# Side-chain swaps in a nanobody against a 14-3-3 protein

The target was a eukaryotic 14-3-3 domain-containing protein.

Target sequence: MKGDYYRYIAEFSTGEKRNKAADNADQAYKDATNIAQSELQVTHPIRLGLALNYSVFYYEVLNQPEEACKMARKAFEDAIAELDNVSEDSYKDSTLIMQLLRDNLTLWTSDQDGGDGAA

Starting nanobody, numbered sequentially along the chain: ELQLVESGGGLVQAGGSLTVSCAASGDISSINSIGWSRQAPGKERELVAEIIFDEYIKYADTVKGRFTISRDNAKNTLYLQMNSLKPEDTAMYYCAAKALNEGGYKEIHWGQGTQVTVSG

Structure prediction before any mutation:
């Protein structure tokens, strides 16, 4: 996925090269998100996987944990509402990615509470 | 194998309260959601309350504000606190878990049920 490639470059780069790769990744994620939202159901594994990866980009590369959580939570909650309608062939992949979204949300809110190591 | 055992049913007067319990044992790691359904005589089984991914709770409209679902993870026990009971709540109450089977498909596991009878 094009966004993942630029996200990876941004994580291992510094300065202007990192900023340019981050902008390219953000645009690629936006483009893919627009297509997924117009063509795929909220429970589709590709749509869920894109939301997962884009939310990680917000958290790790853009350092915007609040927006990362908002994106992941919206994808998770939209999928919950339609979970009974997911096909048998997609149920495993969809629920796995939903669990990953939930795991990230749990981790990210825990990091907000205890990030400096103080009791 | 995943096993679900309900308890706590009984006879209660209208306006009263009752808590039913569901003990889960066996392979609980594959559970995506766990909840309560009920079946009144001559009616189809209907969802009452459900905890999805240990976090998201939904209720049937007919029980919102009166019933509370909760879970004790240390005891692997699911609860349904039922308040302001009505004769219409009379039903067999079933614990149900939705999980992935070994083939990667959705499987619903049911307990044997516990009878709740609301008189008056």

All structures and changes in binding described here were computed predictions, not measurements.

## N32A

The swap N32A, in the nanobody's CDR1, was predicted to weaken binding. N32 had formed a hydrogen bond with target Y91 and rested against target T95. Alanine is shorter and has no polar group on its side chain, so losing those contacts was a plausible cause, although the variant could not be placed reliably on the target. The starting design remained the incumbent, the best so far.

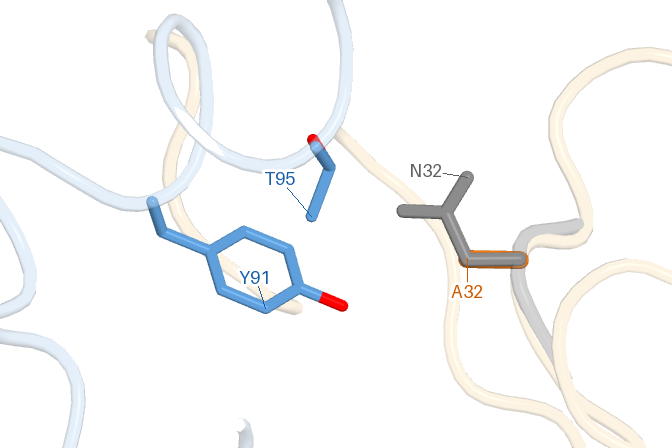
N32A laid onto the earlier design's pose near target Y91 and T95, with the old side chain gray, the new one orange and target residues blue. Throughout, dashed lines are the polar contacts of just the one model drawn; some don't hold up in repeat predictions, and the text doesn't count them.

## K106W

With K106W in CDR3, the design came out behind in the prediction. The lysine had lain against target Y91. Tryptophan can pair well with a tyrosine ring, but no dependable arrangement emerged here, perhaps because a broad, rigid ring could not follow the path of a flexible chain. K106 stayed.

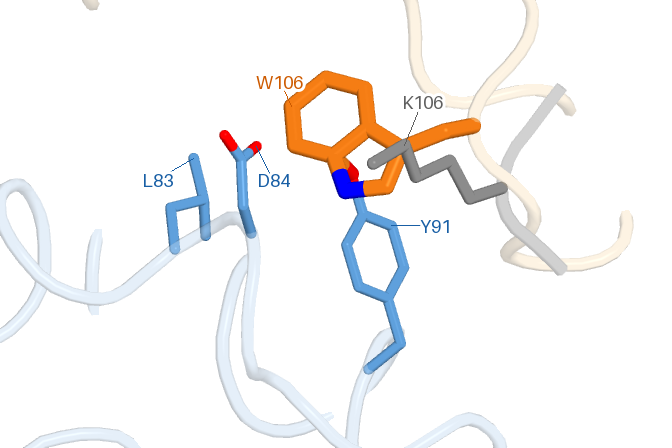
K106W with target L83, D84 and Y91.

## N32V and Y105G

When N32V in CDR1 was combined with Y105G in CDR3, the modelled interaction got stronger. V32 gave up the hydrogen bond to target Y91 but set a nonpolar surface against both Y91 and T95. Y105 had leaned on target E88, whereas G105 only grazed E88 and Y91. Next to it, nanobody G104 gained a main-chain hydrogen bond with the backbone of target K92.

Glycine may have let the loop settle closer to the target helix, but neither swap was tested alone. This design became the incumbent.

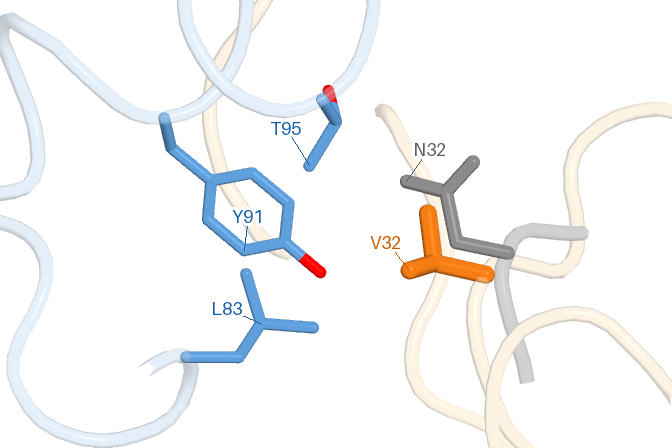
N32V with target L83, Y91 and T95.

## K106R

The conservative CDR3 swap K106R left predicted binding about the same. In the incumbent, K106 touched target Y91 and made a backbone hydrogen bond to target E88. Arginine kept the Y91 contact without that bond, suggesting that either long, flexible, positive side chain could serve. The incumbent kept its lysine.

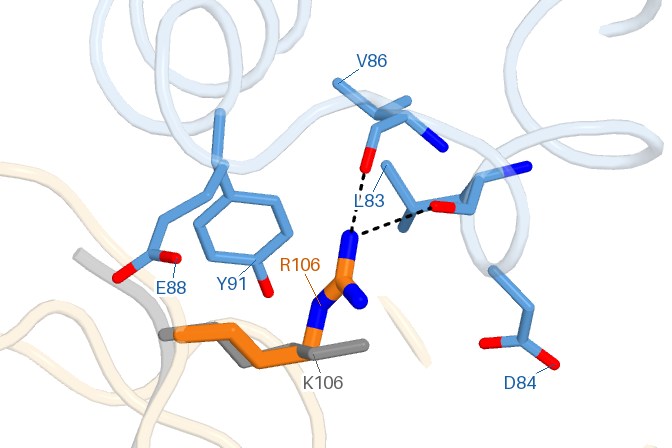
K106R with target L83, D84, V86, E88 and Y91.

## V32R

V32R in CDR1 came out roughly level with the incumbent in the prediction. Arginine met the same target residues as valine, Y91 and T95, possibly using the hydrocarbon stretch of its side chain. The position thus had room for length and charge, but gained nothing evident from them, and V32 was retained.

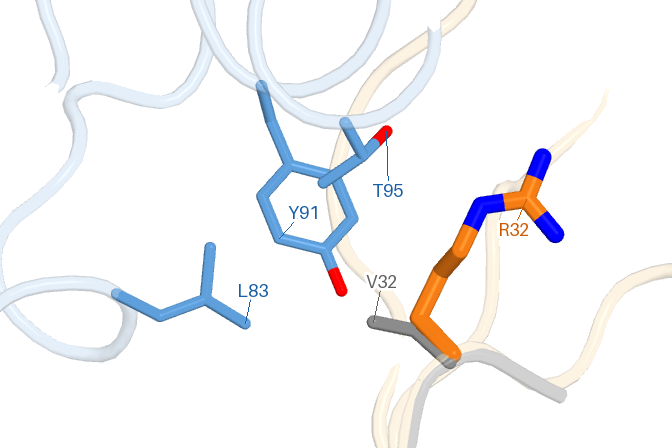
V32R with target L83, Y91 and T95.

## V32T

The modelled interaction got weaker with V32T, and the swap was dropped. Threonine has nearly the shape of valine, with a hydroxyl in place of one methyl group. Its placement was uncertain, but it may have offered target Y91 and T95 less nonpolar surface than either valine or the long stem of arginine.

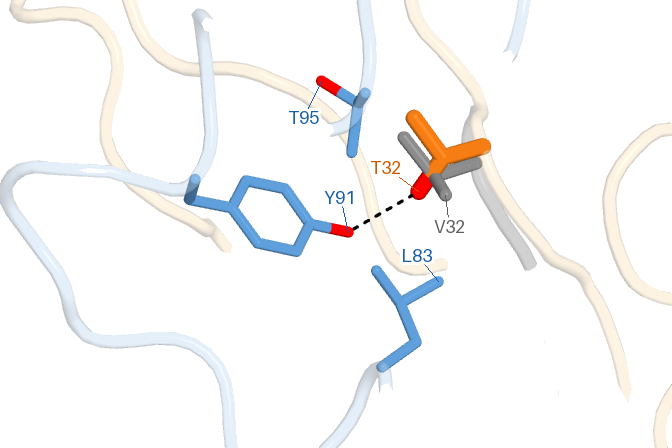
V32T with target L83, Y91 and T95.

## V32L and I52W

A design pairing V32L in CDR1 with I52W in CDR2 fell far behind in the prediction. V32 had contacted target Y91 and T95, and I52 had sat against target I80. Both swaps added bulk, so crowding was a reasonable guess, but there was no trustworthy complex to inspect and their effects could not be separated. Neither was kept.

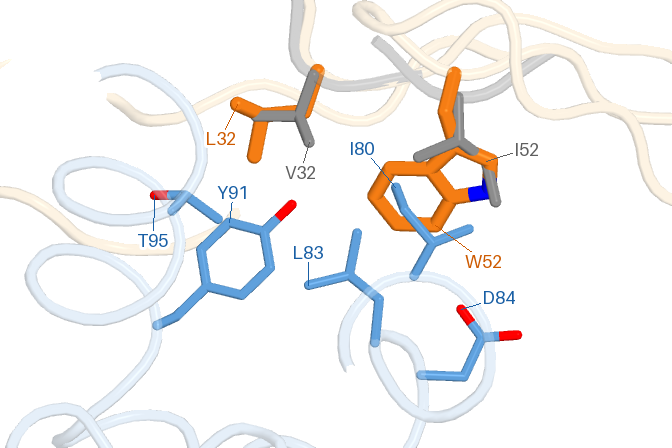
I52W and V32L laid onto the earlier design's pose, with target I80, L83, D84, Y91 and T95.

## K106F

K106F in CDR3 was predicted to weaken binding greatly. The lysine's contact with target Y91 and its backbone hydrogen bond to target E88 gave way to an ill-defined complex. Together with the earlier tryptophan result, this suggested that an aromatic ring suited position 106 poorly, despite the neighbouring tyrosine. The incumbent stood.

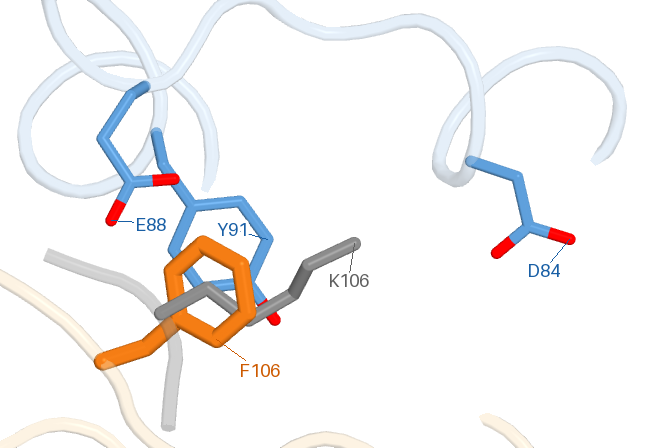
K106F laid onto the earlier design's pose, with target D84, E88 and Y91.

## I52R

The CDR2 swap I52R put the design behind in the prediction. Nanobody I52 and target I80 had formed a contact between two branched hydrocarbons. Arginine would bring extra length and a charge to that nonpolar spot, and either might have been costly, though its actual contacts remained unresolved. I52 was retained.

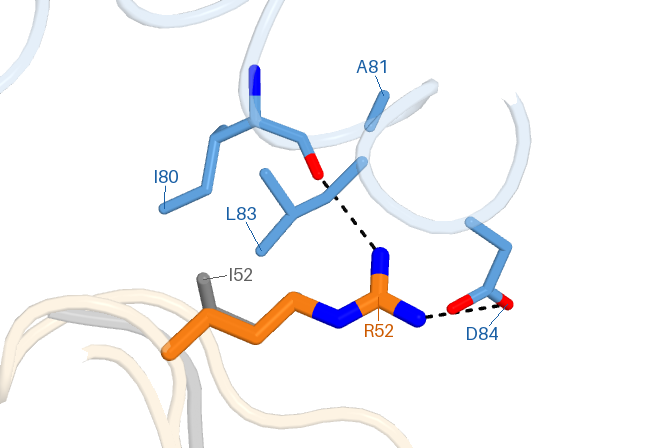
I52R with target I80, A81, L83 and D84.

## I52F

With I52F, the modelled interaction got much weaker, and the incumbent again stood. Phenylalanine preserved the nonpolar character of the residue facing target I80, yet the nanobody no longer had a well-defined position. Hydrophobicity alone was apparently insufficient, and the shape of isoleucine probably mattered too.

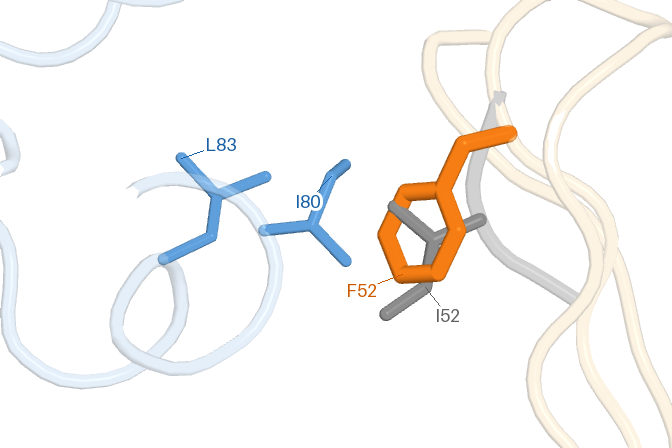
I52F with target I80 and L83.

## Y56R

Y56R, also in CDR2, was predicted to weaken binding. The tyrosine had covered target F76, E77 and I80 and formed a hydrogen bond with E77. Arginine could in principle pair with that glutamate, but the structure was too uncertain to show this. Poorer cover for the nonpolar F76 and I80 was one possible explanation. The swap was not kept.

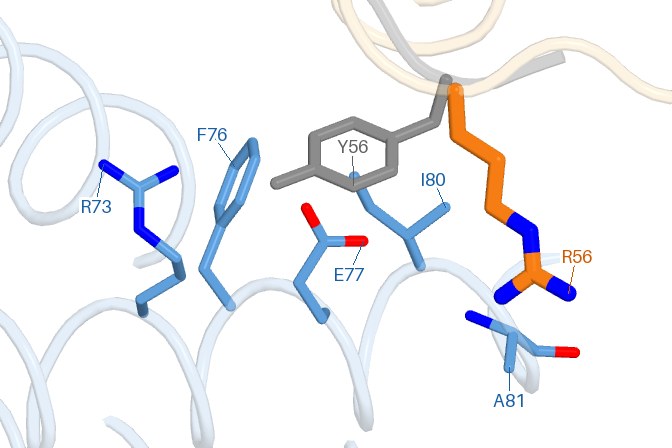
Y56R with target R73, F76, E77, I80 and A81.

## E50N and K106D

Combining E50N in CDR2 with K106D in CDR3 left the design far behind in the prediction, with no reliable geometry. E50 had sat near the like charge of target D84, so a neutral asparagine might have eased repulsion. K106D, however, put a short acidic side chain where lysine had engaged target Y91 and the acidic E88. That reversal may have outweighed any relief, but the pair could not establish it. Both swaps were discarded.

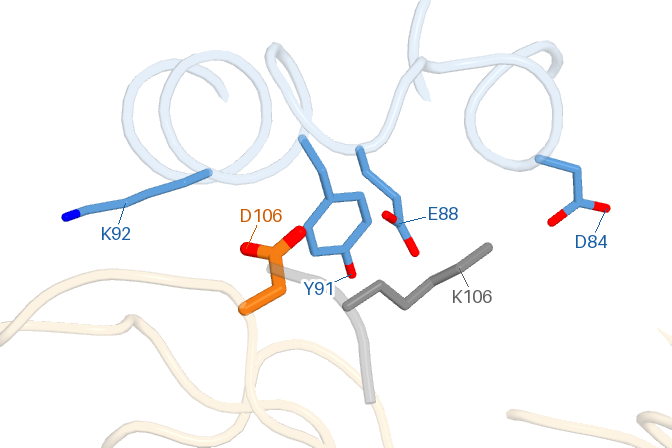
K106D with target D84, E88, Y91 and K92.

## A99L

The modelled interaction got weaker after A99L in CDR3. Alanine had only brushed target Y91, and the larger leucine gave no clearly placed complex. The contacts did not explain the loss, and A99 stayed.

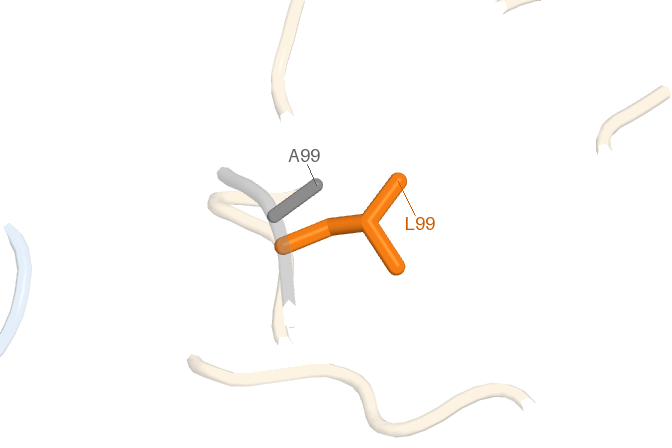
A99L, with no target residue close enough to be drawn.

## F53Y and G104D

Together, F53Y in CDR2 and G104D in CDR3 were predicted to weaken binding. F53 had nestled among target F76, I80, T95, M98 and Q99, with a backbone hydrogen bond to target R102. Tyrosine kept most of this arrangement, lay against R102 as well, and exchanged the packing with T95 for a hydrogen bond to its backbone.

D104 lost the main-chain bond that glycine had made with target K92 and only skimmed target E88. Nanobody V32 and L100 both lost contact with target Y91, L100 met target T95 instead, and the salt bridge from nanobody E55 to target R102 disappeared. These scattered losses probably outweighed the gains, though neither swap could be singled out. The incumbent was unchanged.

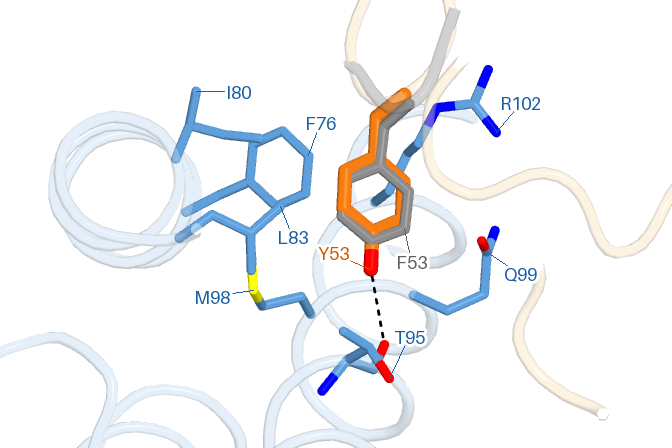
F53Y with target F76, I80, L83, T95, M98, Q99 and R102.

## E55L and Y56V

The adjacent CDR2 swaps E55L and Y56V came out ahead in the prediction. E55 had formed a salt bridge with target R102, whereas leucine lay against both R102 and target F76. V56 kept the tyrosine's contacts with target F76 and I80 but gave up those with E77, including the hydrogen bond. Nanobody E50 also no longer sat close to the like charge of target D84.

Exposed polar pairs compete with water, so covering the nonpolar patch around F76 may have been worth more than the bonds surrendered. Reduced repulsion may also have helped. Both swaps passed into the new incumbent.

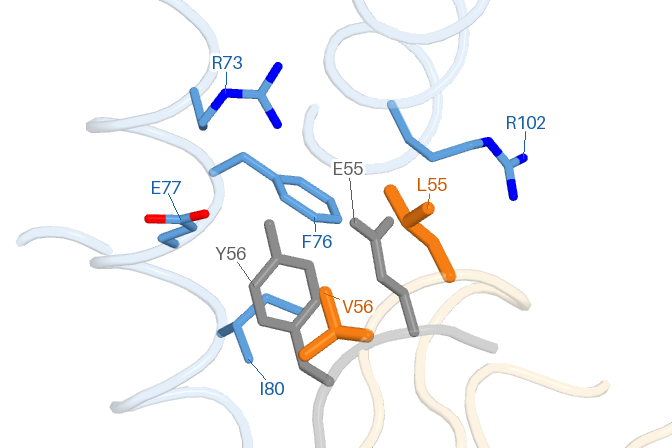
Y56V and E55L with target R73, F76, E77, I80 and R102.

## I52V and K106F

When I52V in CDR2 accompanied K106F in CDR3, the modelled interaction got much weaker. I52 had touched target I80 and K106 had touched target Y91, but the replacements could not be located with confidence. K106F had already caused a large predicted loss alone and could have accounted for this one, leaving the effect of valine unknown. Neither swap was carried forward.

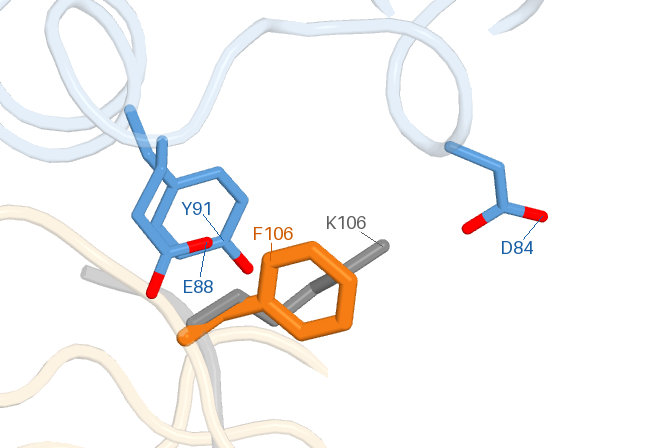
K106F laid onto the earlier design's pose, with target D84, E88 and Y91.

## L55F and V56Y

Predicted binding was essentially unchanged by L55F and V56Y in CDR2. F55 met target F76 and R102 as leucine had, while the restored Y56 contacted target F76 and I80 and reached E77 again. This region appeared to accept aliphatic and aromatic pairs alike, which hinted that removing tyrosine had not been essential to the earlier gain. The incumbent kept L55 and V56.

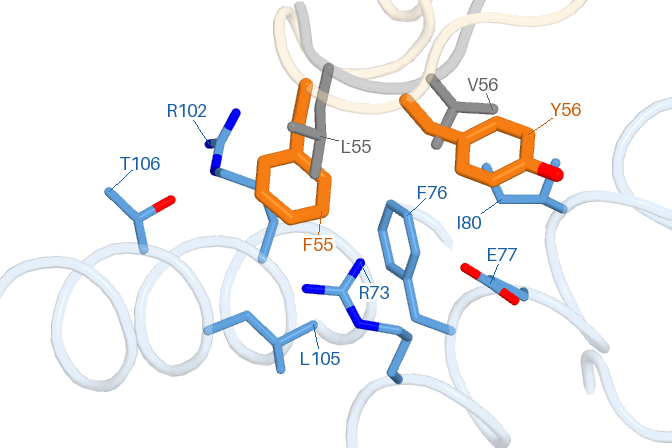
L55F and V56Y with target R73, F76, E77, I80, R102, L105 and T106.

## L100P

L100P in CDR3 was predicted to strengthen binding. Proline rested against target Y91 and K92 just as leucine had, and the new contacts appeared further along the loop. Nanobody G104 gained a backbone-to-backbone hydrogen bond with target Y91, and nanobody G105 gained one with target E88. Because its ring restricts the main chain, proline may have favored a loop shape that lined up these bonds. The design became the incumbent.

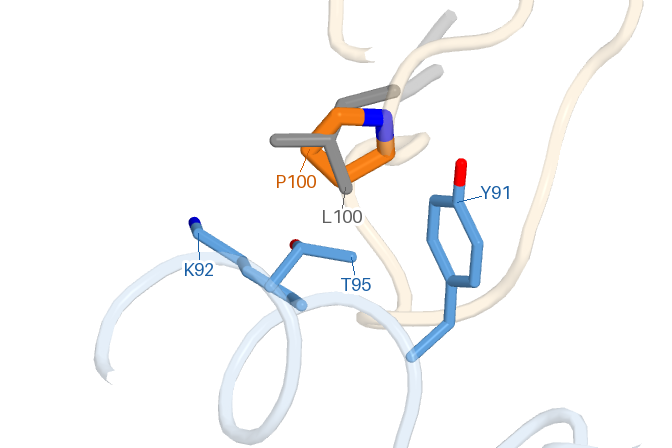
L100P with target Y91, K92 and T95.

## N32V, E55L, Y56V, L100P and Y105G together

The best design overall carried these five swaps. It came out far ahead of the starting nanobody in the prediction, and its interface was modelled with moderate confidence.

Final sequence: ELQLVESGGGLVQAGGSLTVSCAASGDISSIVSIGWSRQAPGKERELVAEIIFDLVIKYADTVKGRFTISRDNAKNTLYLQMNSLKPEDTAMYYCAAKAPNEGGGKEIHWGQGTQVTVSG

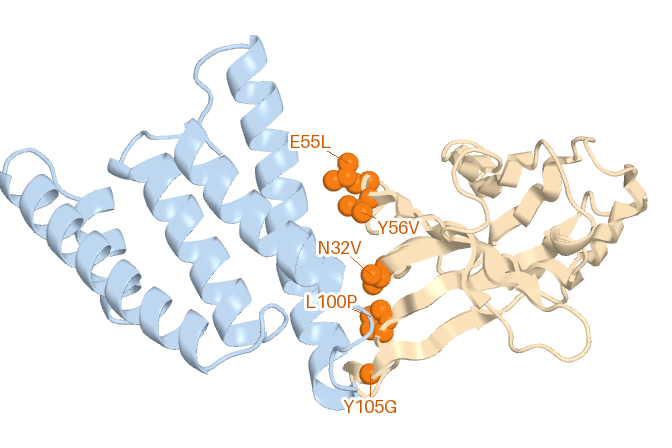
The whole final complex, with the target pale blue, the nanobody pale orange and the side chains that differ from the start as orange spheres.

## What this target wants from a binder

The predictions favored nonpolar cover from CDR2 over target F76 and I80. Nanobody F53 reached both, along with target T95, M98 and Q99. Isoleucine was preferred at nanobody position 52, while positions 55 and 56 did about equally well with leucine and valine or with phenylalanine and tyrosine. In the final model, nanobody K58 also bonded to the backbone of target I80, and nanobody K98 formed a salt bridge with target D84, though neither lysine was varied.

Around target Y91, the favored design had valine at nanobody position 32, where arginine was also tolerated, and a long, positive side chain at 106. Proline at 100 and glycines at 104 and 105 accompanied main-chain hydrogen bonds to target E88, Y91 and K92, suggesting that CDR3 benefited more from loop shape than from bulk.

The predictions argued against aromatic rings at nanobody position 106, phenylalanine or arginine at 52, alanine or threonine at 32, arginine at 56 and leucine at 99. I52W, G104D and K106D were also suspect, but each appeared only alongside another swap.